# Side-chain replacements in a nanobody against a KTSC domain-containing protein

The nanobody covers a largely helical surface of a KTSC domain-containing protein from Sphingomonadaceae. Its complementarity-determining regions (CDRs) rest against the helices, and its framework meets an adjoining loop. All structures here are models, and every gain, loss or tie in binding is computed rather than measured.

Target sequence: MFDITSQAAIDTTAVHLKGRDGEFLYTTDGKPVQIVIYGPSSKQFSVIEARQTNRVLKRMNDNDGKHTAVAPEQRAAEQAEDLAELTVSFENLAYPPAGTLKGKELFQALYADSTLGFIPPQIIKAMKDWGNFKPGSTGN

Starting nanobody: QVQLQESGGGLVQPGGSLRLSCAASGDIFGIILSGWYRQSPGKQRELVATIFNNRFELHVYSVKGRFTISRENAKNAWYLQMNSLKPEDTGVYYCHALALFEPSSWGQGTQVTVSS

Backbone model:
């Protein structure tokens, strides 16, 4: 008899970021550079599911039910907005170009920065893997 | 990336029926829309029917009551039952999937021809 509750997920996990060379990032004193995110079991994730669905439907409704291509810059801006809503915190991670921005505005600025385009795919991959959202799954 | 394969198209007389099938494979986790579009000659691809998050159905007004969409999760497949077909339903039918943070995925299309 297998108790299925042993497989229950938690709502958040920390993603240990890799740099552009694919190597894990650390501070000079050896702390992991991380972004903490909401996962598939969270309410925040379900809101983003609905939002992405609604964007597709709204574009079709605004175009008489016809498919509407989305410009790359619009898609990138929408991705940055959605990832910001799914971000809990930056840990050991500074983004000086955002100046005094905090919270969602800070997160969105980082995700919208095309020179850091290697970061959003790491976050997206991590949030799609249920295995990352188990007790003790922080970092690697 | 989701890979999609349609089947079930063909030639049918007005008032007839067809059932289209879409089989999904690849990175199928995170699919939030599963549906069907069609494209008539000289027109843009337009929505026919879709299922939201495996729970809600949406149909374009012109096919409401005539077409039924369904999803079979065990087979990663969805279907379009098309009844009372009219000549204006003629076109190429594409299955469609949207996964979170991905662009739309499309099949190669299956021809439906309603001739009188």

Numbering is sequential along each chain and follows no antibody scheme. Each mutant is compared with the incumbent, the best design so far.

## 1. Binder position 101

This mutant changes CDR3 phenylalanine 101 to tyrosine. The original ring sits among target Gln79, Asp82, Leu83, Leu86, Ile124 and Met127, and its backbone hydrogen-bonds to Gln52.

The mutant is predicted to bind more weakly and is dropped. Tyrosine hydrogen-bonds to target Asp82 but leaves Leu83, Leu86 and Met127, and the pose shifts. The hydroxyl probably keeps the ring from settling into this mostly hydrophobic pocket.

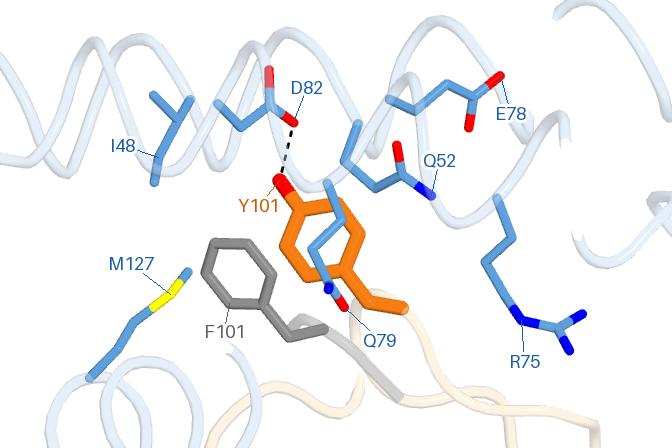
Phenylalanine 101 (gray) to tyrosine (orange), with target residues including Gln52, Asp82 and Met127 in blue. In every panel, a dashed line is a polar contact in that particular model; a bond that most other predictions lack is treated as absent in the text.

## 2. Binder position 100

CDR3 leucine 100, which lies against target Phe45, Glu49 and Gln52, changes to glutamine.

Predicted binding is far weaker, and the incumbent stands. No reliable pose emerges, so new contacts cannot be assigned. A polar amide is plausibly a poor partner for the target's Phe45 ring.

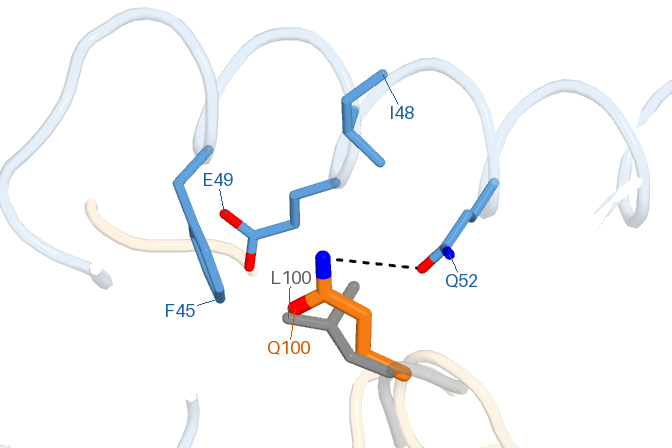
Leucine 100 to glutamine, with target Phe45, Glu49 and Gln52.

## 3. Binder position 33

The replacement is leucine 33 to valine, at a CDR1 site touching target Val56.

This mutant is predicted to bind more tightly and becomes the incumbent. Valine keeps that contact, while binder Phe52 gains target Val56 and Met60, and binder Pro103 reaches target Arg75. The shorter side chain may let its neighbors approach, although a framework hydrogen bond to target Gly65 is lost.

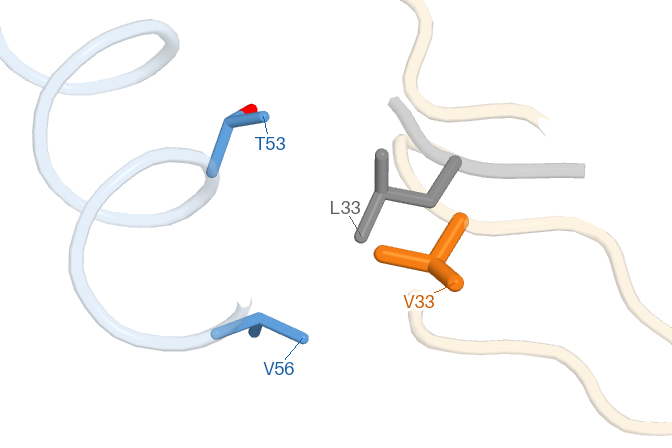
Leucine 33 to valine, with target Thr53 and Val56.

## 4. Binder position 52

Here CDR2 phenylalanine 52 changes to threonine. The ring spans target Thr53, Val56, Leu57 and Met60.

Predicted binding is about the same, so the incumbent stays. Threonine retains target Thr53 and Leu57, which binder Val33 and Phe56, respectively, now also touch. These neighbors may compensate for the missing ring.

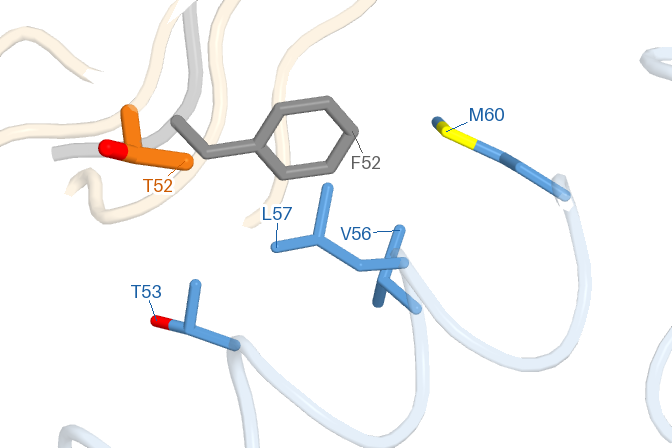
Phenylalanine 52 to threonine, with target Thr53, Val56, Leu57 and Met60.

## 5. Binder position 103

CDR3 proline 103, resting on target Arg75, changes to glycine.

The mutant is predicted to bind more weakly and is set aside. Glycine makes no lasting contact, the pose moves, and binder Phe29 loses target Pro40, Phe45 and Lys128. Glycine's flexibility and lack of a side chain probably loosen the loop.

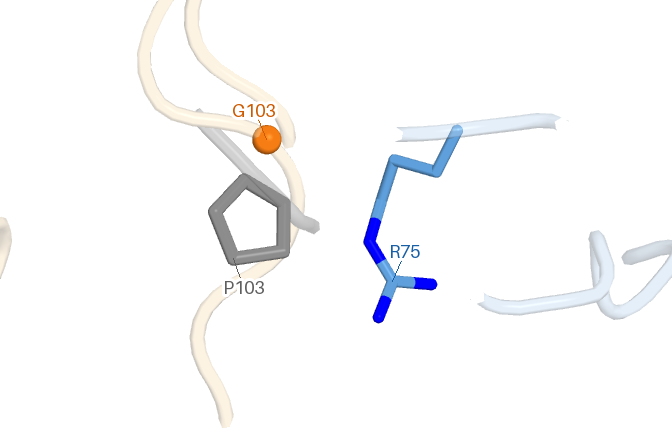
Proline 103 to glycine, with target Arg75.

## 6. Binder position 29

This mutant changes CDR1 phenylalanine 29 to glutamine, replacing a ring that contacts target Pro40, Phe45 and Lys128.

Weaker predicted binding leaves the incumbent in place. Glutamine finds no stable partner, though the framework gains contacts with the target's Gly65–His67 loop. The lost nonpolar packing apparently matters more.

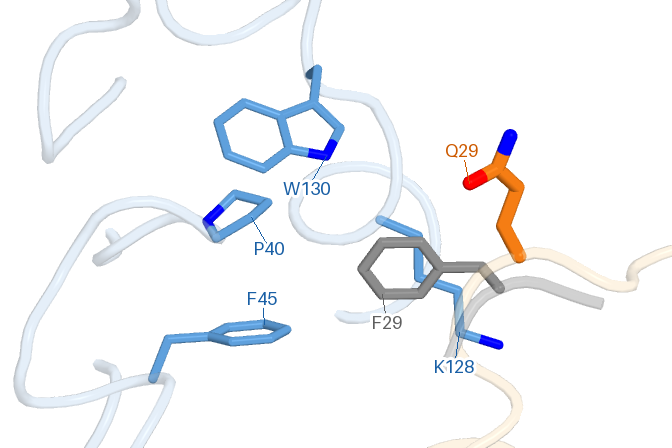
Phenylalanine 29 to glutamine, with target Pro40, Phe45, Lys128 and Trp130.

## 7. Binder positions 27, 54 and 101

The replacements are aspartate 27 to threonine, asparagine 54 to histidine and phenylalanine 101 to arginine. In CDR1, Asp27 forms a salt bridge with target Lys128. In CDR2, Asn54 touches target Glu49, while CDR3 Phe101 fills the hydrophobic pocket.

The combination is predicted to bind far more weakly and is discarded. Its pose is too uncertain to interpret. Burying arginine's charge is a plausible cause, but the other replacements may contribute.

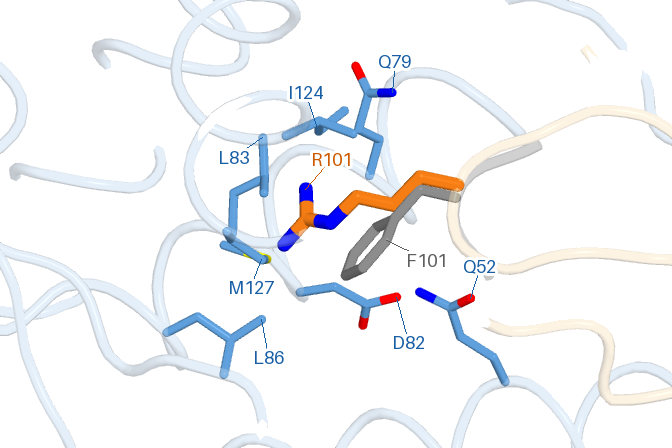
Phenylalanine 101 to arginine, overlaid on the earlier design's pose, with target Leu83, Leu86, Ile124 and Met127.

## 8. Binder positions 54, 55, 56 and 100

This mutant combines asparagine 54 to histidine, arginine 55 to glutamine, phenylalanine 56 to aspartate and leucine 100 to proline. On the target, the original residues respectively touch Glu49; Pro40, Ser46 and Glu49 (a salt bridge); Ser46; and Phe45, Glu49 and Gln52.

It is predicted to bind more weakly and is not kept. Binder His54 hydrogen-bonds to the target's Asn54, but binder Gln55 and Asp56 disengage. Binder Pro100 and Phe29 both lack contact with target Phe45, and the Asp27 salt bridge breaks. These scattered losses implicate no single replacement.

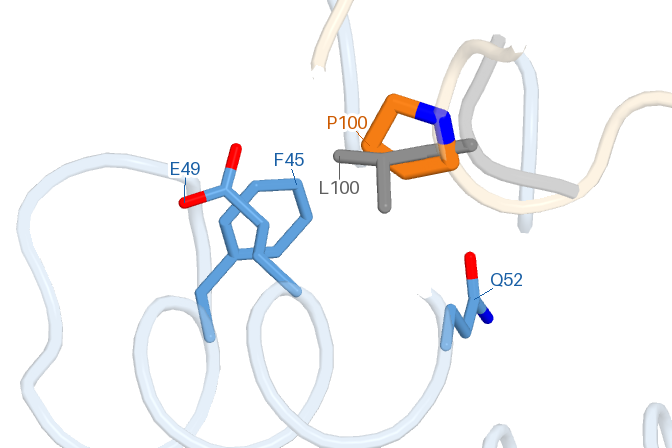
Leucine 100 to proline, with target Phe45, Glu49 and Gln52.

## 9. Binder position 54

Asparagine 54 to histidine is now tested alone, at the CDR2 site beside target Glu49.

Predicted binding weakens, and the incumbent remains. Histidine only grazes the target's Ala50 and Asn54. Binder Phe29 loses target Phe45, and binder Val33 and Phe52 lose target Val56, suggesting that the bulkier ring unsettles nearby packing.

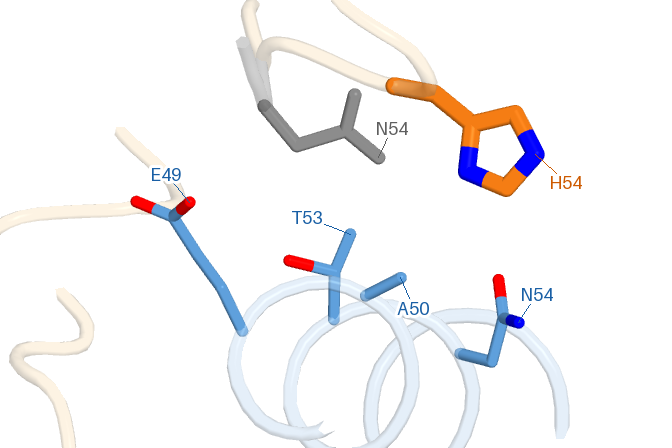
Asparagine 54 to histidine, with target Glu49, Ala50, Thr53 and Asn54.

## 10. Binder positions 55, 103 and 104

The replacements are arginine 55 to lysine, proline 103 to valine and serine 104 to tyrosine. Binder Arg55 engages target Pro40, Ser46 and Glu49. In CDR3, Pro103 touches target Arg75 and Ser104 hydrogen-bonds to target His67.

The mutant is predicted to bind about as well, and none is adopted. Lysine holds no consistent contact, but valine keeps target Arg75 and tyrosine lies against His67. The Arg55 salt bridge seems dispensable in this combination.

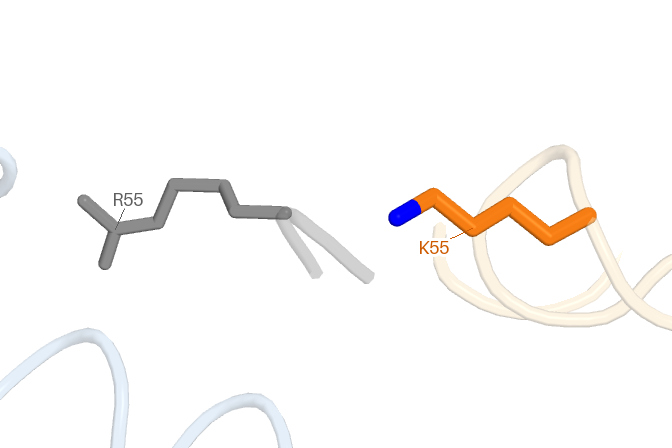
Arginine 55 to lysine, with the old binder overlaid on the new pose and no target residue near enough to draw.

## 11. Binder positions 29, 55 and 101

This mutant changes phenylalanine 29 to tyrosine, arginine 55 to serine and phenylalanine 101 to tyrosine. The original rings occupy the target's Phe45 patch and hydrophobic pocket, and the arginine pairs with target Glu49.

Binding is predicted to be far weaker, so the incumbent holds. The pose shifts, binder Ser55 hydrogen-bonds to target Glu49, and binder Tyr29 merely brushes target Lys128. Binder Tyr101 again bonds to target Asp82 while leaving Leu83, Leu86 and Met127. Its earlier solo result suggests it explains part of the decline.

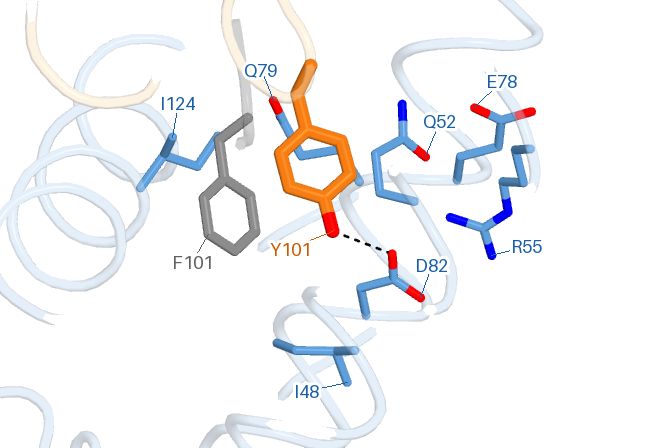
Phenylalanine 101 to tyrosine, with target Gln52, Gln79, Asp82 and Ile124.

## 12. Binder position 98

CDR3 leucine 98, in contact with target Val56, changes to lysine.

The mutant is predicted to bind more tightly and takes over as incumbent. Lysine still touches target Val56, presumably through its hydrocarbon stem. Framework Leu47 regains its backbone hydrogen bond to target Gly65 but loses Met60. These small differences do not clearly explain the gain.

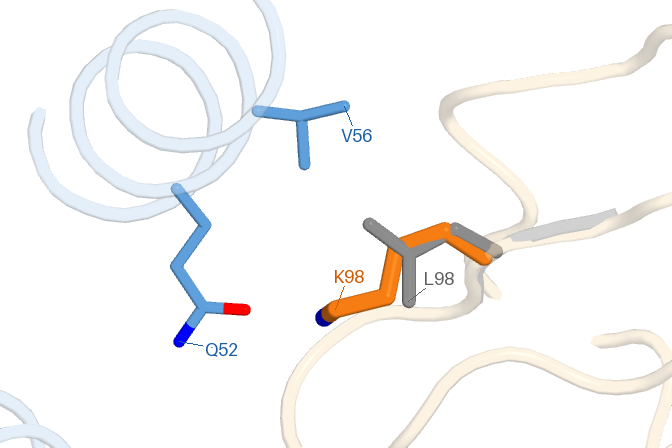
Leucine 98 to lysine, with target Gln52 and Val56.

## 13. Binder positions 32, 100 and 104

The replacements are isoleucine 32 to leucine, leucine 100 to isoleucine and serine 104 to glutamate. CDR1 Ile32 touches target Glu49, Gln52 and Thr53. Binder Leu100 touches target Phe45, Glu49 and Gln52, and binder Ser104 skims target His67.

Tighter predicted binding makes this mutant the incumbent. Binder Leu32 keeps only target Glu49, while binder Ile100 retains target Phe45 and Glu49. Hydrogen bonds form from binder Glu104 to target His67, Lys98 to Gln52, and the Ile100 backbone to Lys128. They may underlie the gain, which belongs to the set as a whole.

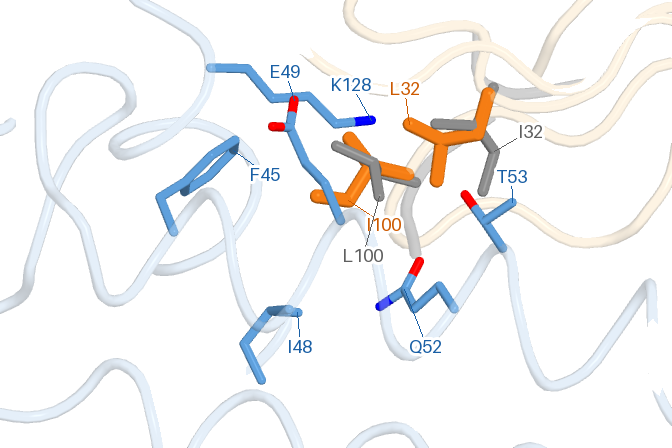
Leucine 100 to isoleucine and isoleucine 32 to leucine, with target Phe45, Glu49, Gln52 and Lys128.

## 14. Binder position 32

Leucine 32, which rests on target Glu49, changes to phenylalanine.

This mutant is predicted to bind more weakly and is not retained. The ring spreads over target Gln52, Thr53 and Val56, while binder Lys98 loses both Gln52 and Val56. The larger side chain probably crowds the lysine out.

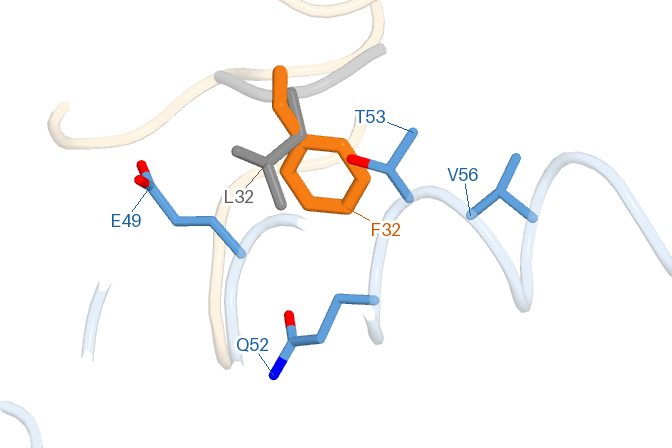
Leucine 32 to phenylalanine, with target Glu49, Gln52, Thr53 and Val56.

## 15. Binder positions 28, 52, 53 and 56

This mutant combines isoleucine 28 to threonine, phenylalanine 52 to threonine, asparagine 53 to serine and phenylalanine 56 to leucine. Binder Phe52 touches target Thr53 and Leu57, binder Asn53 grazes target Thr53, and the others have no persistent contact.

It is predicted to bind more tightly, and all the replacements are kept. Binder Thr52 preserves the ring's contacts, Thr28 and Ser53 have no steady partner, and Leu56 brushes target Leu57. Binder Leu32 gains target Gln52, but the Ile100 hydrogen bond disappears. The contacts offer no clear explanation, and Thr52 alone was neutral earlier.

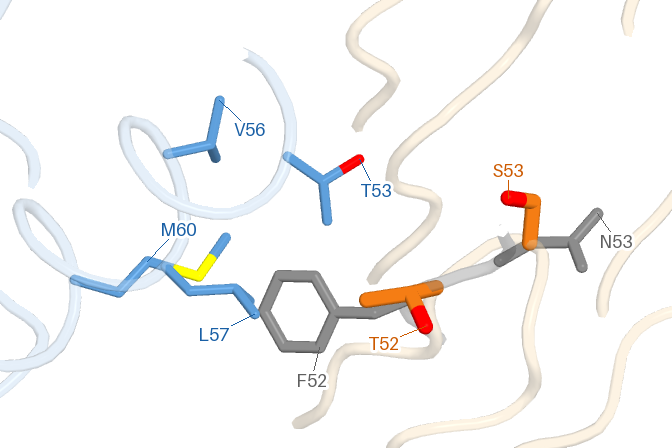
Phenylalanine 52 to threonine and asparagine 53 to serine, with target Thr53, Val56, Leu57 and Met60.

## The final design and the target's preferences

The last incumbent is the best design overall. Its interface is modelled with confidence, and it is predicted to bind far more tightly than the starting nanobody.

Final nanobody: QVQLQESGGGLVQPGGSLRLSCAASGDTFGILVSGWYRQSPGKQRELVATITSNRLELHVYSVKGRFTISRENAKNAWYLQMNSLKPEDTGVYYCHAKAIFEPESWGQGTQVTVSS

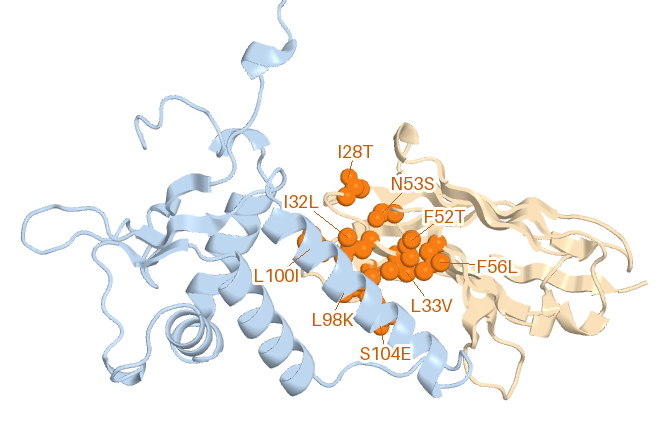
The final complex, with the target pale blue, the binder pale orange and side chains that differ from the start as orange spheres.

The predictions favor nonpolar anchors on the binder: Phe101 in the target pocket lined by Ile48, Leu83, Leu86, Ile124 and Met127, and Phe29 with leucine or isoleucine at 100 against target Phe45. Along the target helix from Glu49 to Leu57, they favor modest aliphatic side chains at binder positions 32 and 33 and lysine at 98, with threonine sufficient at 52.

Polar contacts surround these anchors, though their individual value is untested. Binder Asp27 and Glu102 pair with target Lys128, binder Glu104 bonds to target His67, and the framework backbone holds the target's Gly65–His67 loop.

On the binder, the predictions disfavor polar groups at 29, 100 and 101, phenylalanine at 32, histidine at 54 and glycine at 103.